The target is a DUF4494 domain-containing protein from Parabacteroides.

Target sequence: MNEITKSFELISIKNNHLKTRYEENVFATNDTHVITYENTAPIHPDLFNSMQRLTTHVAAITGMMIFDDNIRVGGFQRQNIGDAQLVTIYAYIILSAANRKKAEDTEPKTTGNMAVRLYIGRDEYPDIDLLLEDLSQCEREANLYISQGKSFAQEKSIKLDNEDMNLLNPAA

Starting nanobody, numbered sequentially along the chain: QVQLVESGGGLVRTGGSLRLSCAASGSDFGFFSMKWYRQAPGLQREWIATISRLGRVEYASSVEGRFTGSRENEETVYLYLNNLEPEDTAVYYCEVLVPQLDEIYWGQGTQVTVSS

Predicted complex (target, then binder):
Amino acid sequence: MNEITKSFELISIKNNHLKTRYEENVFATNDTHVITYENTAPIHPDLFNSMQRLTTHVAAITGMMIFDDNIRVGGFQRQNIGDAQLVTIYAYIILSAANRKKAEDTEPKTTGNMAVRLYIGRDEYPDIDLLLEDLSQCEREANLYISQGKSFAQEKSIKLDNEDMNLLNPAA
Amino acid sequence: QVQLVESGGGLVRTGGSLRLSCAASGSDFGFFSMKWYRQAPGLQREWIATISRLGRVEYASSVEGRFTGSRENEETVYLYLNNLEPEDTAVYYCEVLVPQLDEIYWGQGTQVTVSS
Repeated sequence: MNEITKSFELISIKNNHLKTRYEENVFATNDTHVITYENTAPIHPDLFNSMQRLTTHVAAITGMMIFDDNIRVGGFQRQNIGDAQLVTIYAYIILSAANRKKAEDTEPKTTGNMAVRLYIGRDEYPDIDLLLEDLSQCEREANLYISQGKSFAQEKSIKLDNEDMNLLNPAA
Repeated sequence: QVQLVESGGGLVRTGGSLRLSCAASGSDFGFFSMKWYRQAPGLQREWIATISRLGRVEYASSVEGRFTGSRENEETVYLYLNNLEPEDTAVYYCEVLVPQLDEIYWGQGTQVTVSS
């Protein structure tokens, strides 16, 4: 089967699941299928990593590089608006301090989602080409999840355990 | 596992220069931002610079114009310390987050001592 080309409009990894909306073209009839996809299989670490590569761009665009260790990206949208494309990156901030001990915390406190918007072709962003490449990587990983079942359940992963030490000494 | 190793510290006179290095290893997913901090005796750890995955650098106001960060690759960053003053005396640390592990890793530190 030839490569399937999906035009992703929304990719979300909320709750460690892929939720997405994308378009597929059907023959030369100008029919376009809009598909909303959600699956309960946990996302693959590669999809998670590709999504977190976007934190660099969020930090740069918002001027928050000092706090970028606490930035996470949960999804993004692409929307055509006239002759421009609006990219919206949905990020949140983990409110725990750096070097926090997580022995009693099962889930860290976070902000709600913040939307970071950039109009491709209008807004000035020095690393726009790298942003577009990082978005495309997320889309490739989402496609692998959908088309080939690439999920956490098919590949072992070691979950991070809570650290026993709560030392302010960085040599710990 | 993830390890960070700083190097390049030493004793230098006021007005002198040093180059610090940080090398990270042990992550299959690479490294994102790498940061420089310092801790002077009796003080809290102070953020100095962040070097993004893309090589962009932001500096604390206390060192802007005197210190320059750079990134060789995903695993190695430098901090060039110029026009050093006694107030710059500290242990300098690098730091990296590995989001997949939800952990922040620190190096052992490298001592910079600036004499008058």

All structures and binding effects described here are computed predictions rather than measurements.

What happens when the binder's CDR3 loop takes E to M at position 103? Predicted binding is about the same, and the starting sequence remains the working design. Neither side chain keeps a lasting contact with the target, which probably explains why removing the charge matters so little.

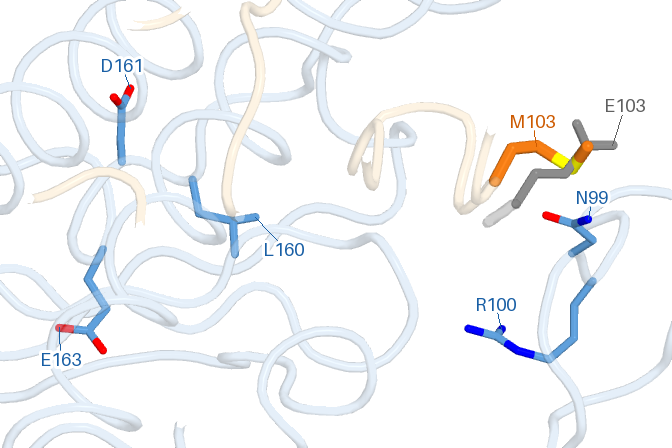
E to M at position 103, with the old side chain gray, the new one orange, and target residues including N99 and R100 blue. Only one of the repeated predictions is pictured each time, with dashes for its possible hydrogen bonds; the description keeps to bonds found in a majority of the models.

How does L to Y at position 54, in CDR2, fare? It comes out behind in the prediction. Leucine rests against target T56, D127 and L130. Tyrosine exchanges D127 for H57 and hydrogen-bonds to target D134, but neighbouring binder R53 loses its hydrogen bond to the backbone of the target's own R53. The larger ring may unsettle that neighbour, and leucine stays.

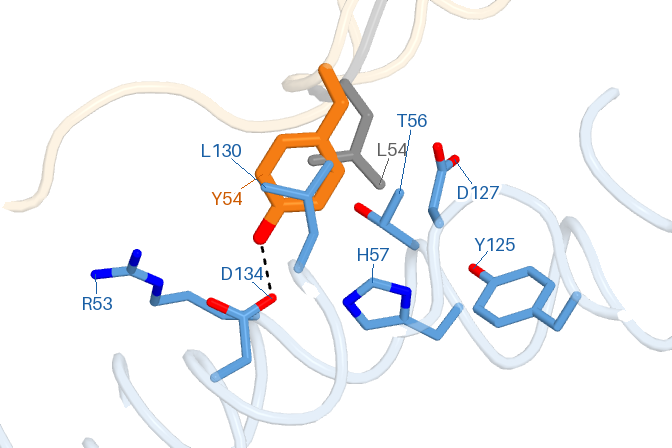
L to Y at position 54, with target R53, T56, H57, D127, L130 and D134.

What does S to G at position 33 do in CDR1? It is predicted to weaken binding greatly, and the nanobody can no longer be placed reliably on the target. Serine's hydroxyl hydrogen-bonds to target D68. Glycine removes that group and makes the backbone more flexible, either of which could explain the loss.

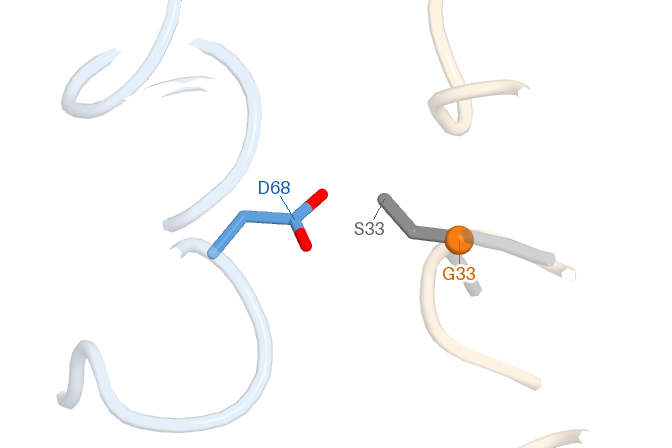
S to G at position 33, with target D68.

What if K to M at position 35 in CDR1 accompanies I to N at position 104 in CDR3? This design falls far behind in the prediction, with no dependable bound arrangement. Binder K35 forms salt bridges with target D68 and D69 and hydrogen-bonds to the I66 backbone, while binder I104 lies against D69. Losing the positive charge at this acidic patch is a likely cause, though the substitutions are not tested separately.

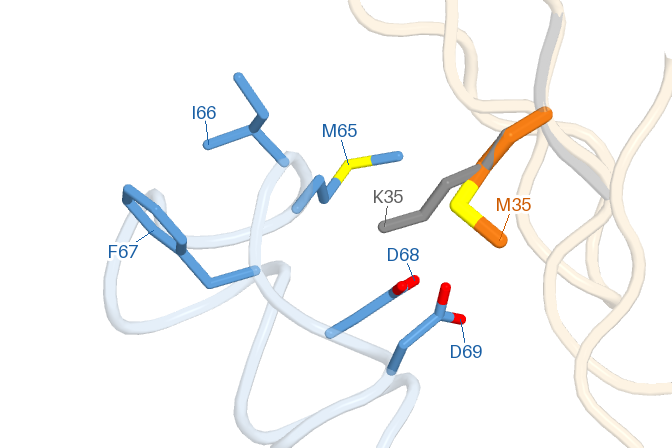
K to M at position 35, overlaid on the working design's pose, with target I66, D68 and D69.

How does S to T at position 33 compare with the working design? Predicted binding weakens, so serine stays. Threonine keeps the hydrogen bond to target D68 and presses against that residue, but packing is lost between binder K35 and target D69, and between binder P99 and target Q52. The site seems to suit a hydroxyl without the extra methyl group.

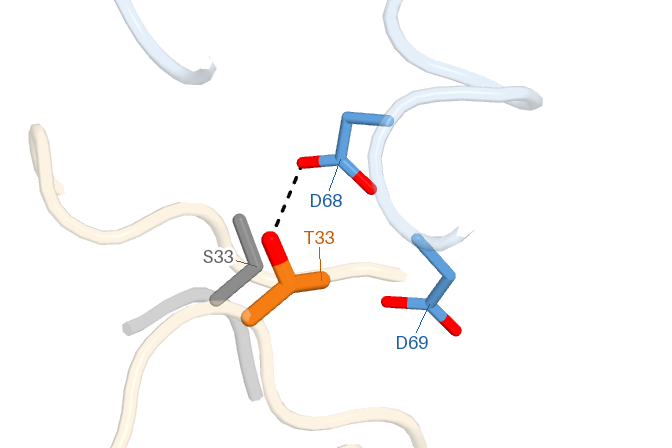
S to T at position 33, with target D68 and D69.

What follows from E to M at position 58 in CDR2, together with D to N at position 102 in CDR3? The prediction is roughly level, and neither is kept. Methionine retains contact with target M65 and also reaches I66. Asparagine gives up the salt bridge to target R72 and only grazes that area. A nonpolar gain may be offsetting an electrostatic loss.

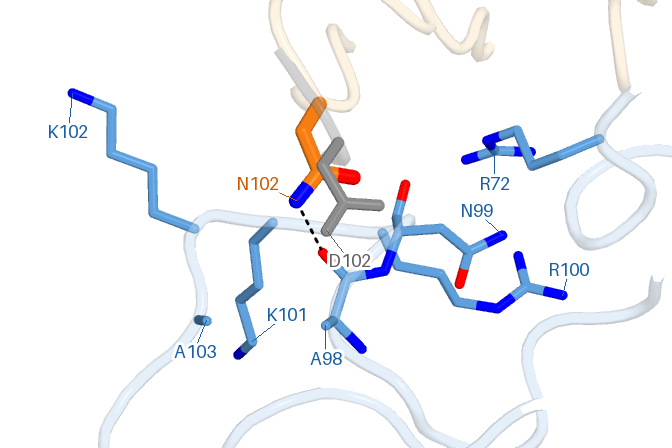
D to N at position 102, with target R72, R100, K101 and K102.

What about F to W at position 32 in CDR1, paired with I to D at position 104? The pair comes out behind in the prediction. Tryptophan still meets target N49, Q52 and R53 and adds a hydrogen bond to the Q52 backbone. Aspartate, however, loses isoleucine's contact with target D69, and binder K35 loses its salt bridge to target D68. An added acid may be unwelcome near those aspartates, but the bulkier ring could also contribute.

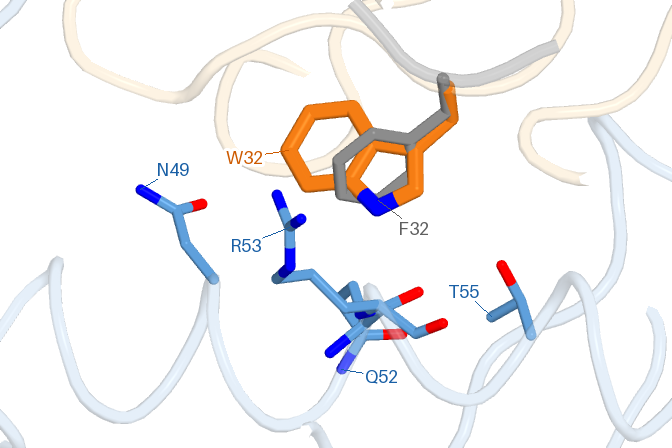
F to W at position 32, with target N49, Q52 and R53.

How does CDR3 respond to Q to L at position 100 plus D to E at position 102? Together they are predicted to strengthen binding, and both enter the working design. Glutamine touches target F48 and hydrogen-bonds to N49, whereas leucine sits against P45 and F48, a nonpolar surface that plausibly suits it. Glutamate preserves the salt bridge to target R72. Neither substitution can be credited alone.

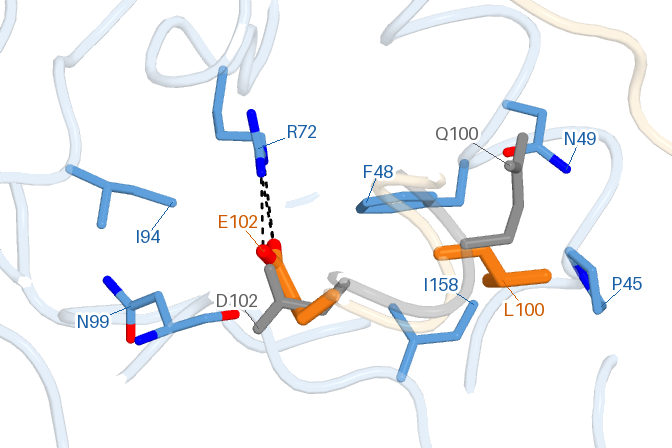
Q to L at position 100 and D to E at position 102, with target P45, F48, N49 and R72.

What is the effect of R to S at position 53 in CDR2? Predicted binding weakens sharply, and no convincing placement emerges. Although the binder's arginine lies near the positive charge of target R53, it hydrogen-bonds to that residue's backbone, leans on target T56 and forms a salt bridge with D134. Short, uncharged serine presumably cannot replace these interactions, and arginine is retained.

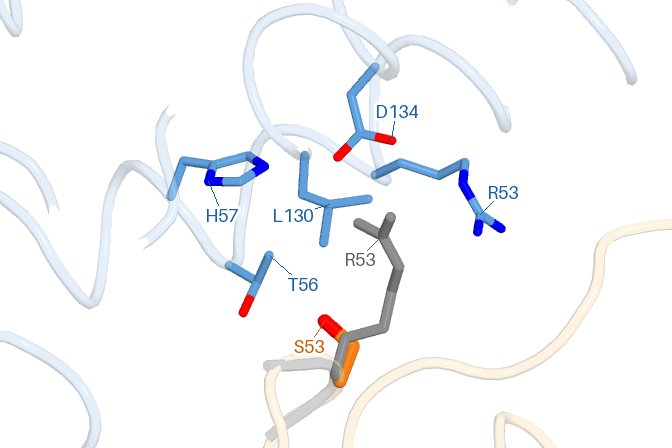
R to S at position 53, overlaid on the working design's pose, with target R53, T56 and D134.

Where do F to Y at position 29 in CDR1 and I to Y at position 104 leave the design? It is about even in the prediction, so neither carries forward. Either ring at position 29 touches target N49. Binder I104 now rests on target R100, and its replacement packs against and hydrogen-bonds to both D69 and R100. The contacts do not explain why these additions bring no advantage.

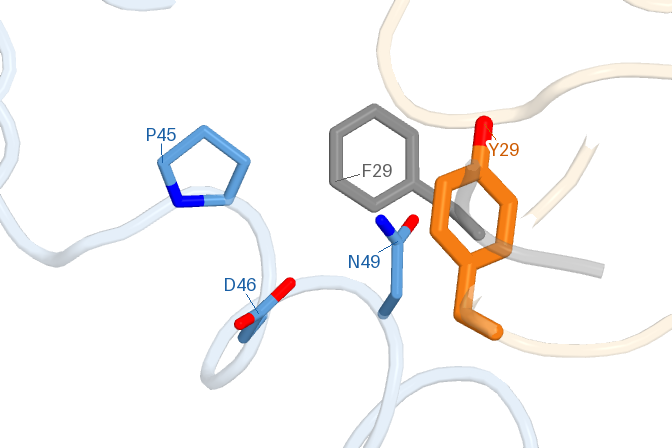
F to Y at position 29, with target P45, D46 and N49.

What happens with L to K at position 100? The design comes out behind in the prediction, and leucine remains. Both side chains contact target P45 and F48. Lysine's carbon chain can cover that surface, but holding its charged tip near nonpolar groups probably costs favorable interactions with water.

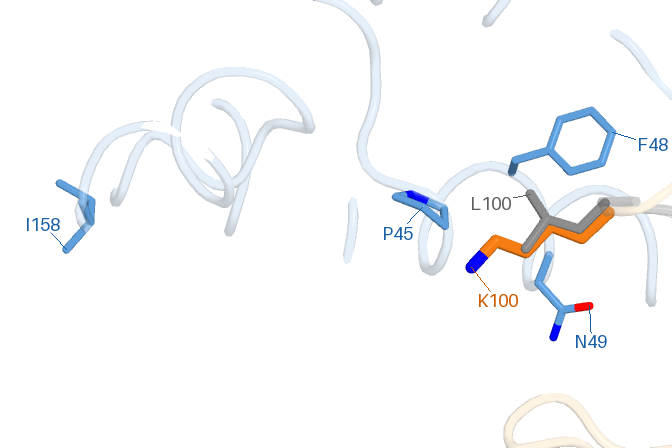
L to K at position 100, with target P45 and F48.

How does E to V at position 58 turn out? It moves ahead in the prediction and joins the working design. Valine touches target M65 just as glutamate does, and binder K35 regains packing against target D69. A compact hydrophobic group is plausibly a better neighbour for methionine than a carboxylate is.

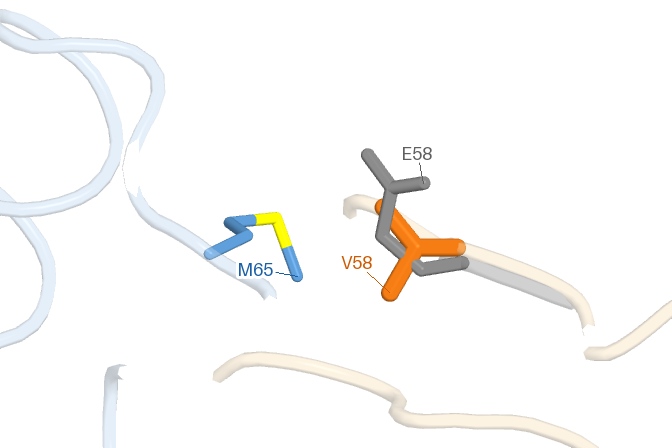
E to V at position 58, with target M65.

What if V to E at position 58 is combined with L to F at position 97 in CDR3? The combination is predicted to weaken binding and is set aside. Glutamate still contacts target M65. Phenylalanine keeps leucine's contact with target D69 and extends to R72 and R100, while binder E102 loses its salt bridge to R72. Undoing the valine substitution could account for the result, leaving the ring's own effect uncertain.

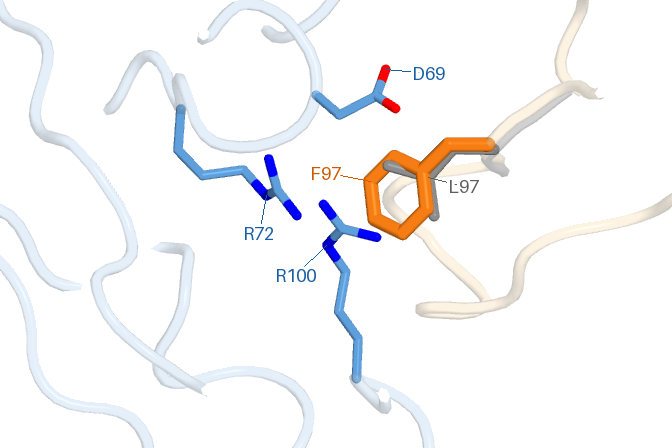
L to F at position 97, with target D69, R72 and R100.

What comes of F to W at position 32 alongside L to I at position 54? This design trails the working design in the prediction. Binder F32 here contacts target Q52 and R53, whereas tryptophan meets N49 and Q52. Isoleucine keeps leucine's target partners, T56, D127 and L130. Both designs containing W32 fall behind, suggesting excess bulk, but isoleucine's different branching may matter too.

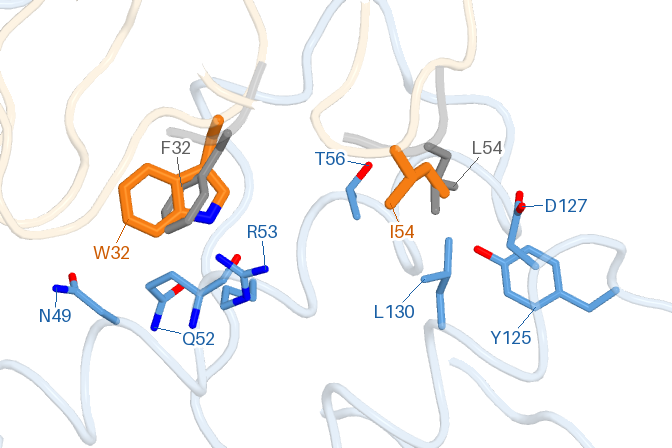
F to W at position 32 and L to I at position 54, with target N49, Q52, R53, T56, D127 and L130.

How do F to L at position 32 and P to K at position 99, in CDR3, fare together? They come out ahead in the prediction, and both are kept. Leucine maintains the contacts with target Q52 and R53. Where proline touches target F48 and R72, lysine lies along Q52, D69 and R72, hydrogen-bonding to T55 and the backbones of D68 and I71. Those bonds may outweigh repulsion from R72, although lysine's contribution cannot be separated from leucine's.

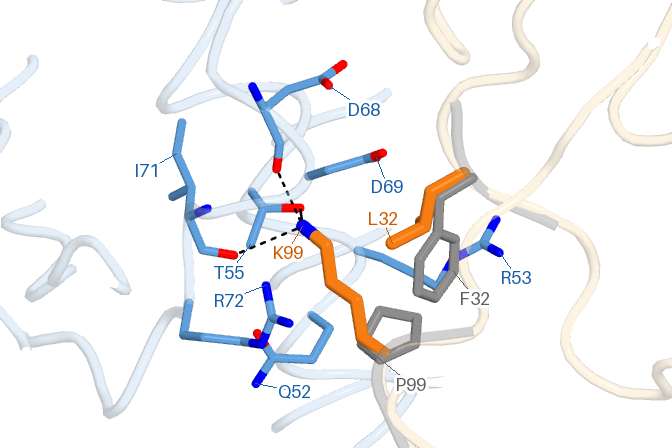
F to L at position 32 and P to K at position 99, with target Q52, R53, T55, D68, I71 and R72.

This design is the best overall, far ahead of the start in the prediction, and its interface is modelled with confidence. It carries the new binder residues L32, V58, K99, L100 and E102.

Final sequence: QVQLVESGGGLVRTGGSLRLSCAASGSDFGFLSMKWYRQAPGLQREWIATISRLGRVVYASSVEGRFTGSRENEETVYLYLNNLEPEDTAVYYCEVLVKLLEEIYWGQGTQVTVSS

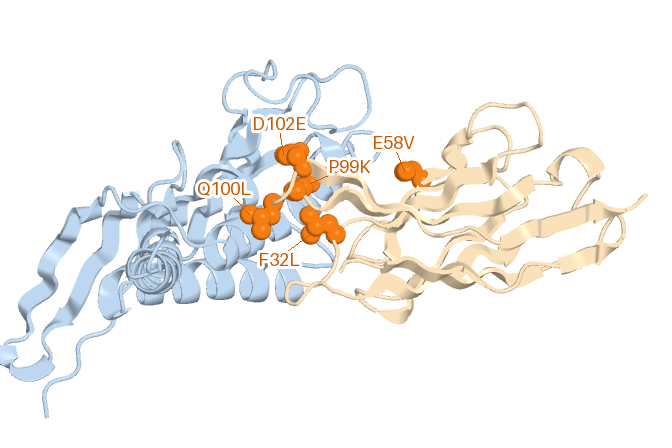
The whole final complex, with the target pale blue, the binder pale orange and the side chains that differ from the start as orange spheres.

Against this target, the predictions favor a set of polar anchors on the binder: a small hydroxyl at position 33 for target D68, arginine at 53 reaching target D134, and probably a positive charge at 35 for target D68 and D69. Around these they favor aliphatic side chains, with leucine at 54 against target T56, valine at 58 against M65, and leucine at 100 against P45 and F48. On the evidence of paired substitutions, they also support leucine at binder position 32, a long hydrogen-bond donor at 99, and an acid at 102 facing target R72.

The predictions discourage stripping away the anchors, placing glycine or threonine at binder position 33, putting tyrosine at 54, or having glutamate at 58 or lysine at 100 beside nonpolar target residues. Less certainly, they disfavor tryptophan at 32 and aspartate at 104.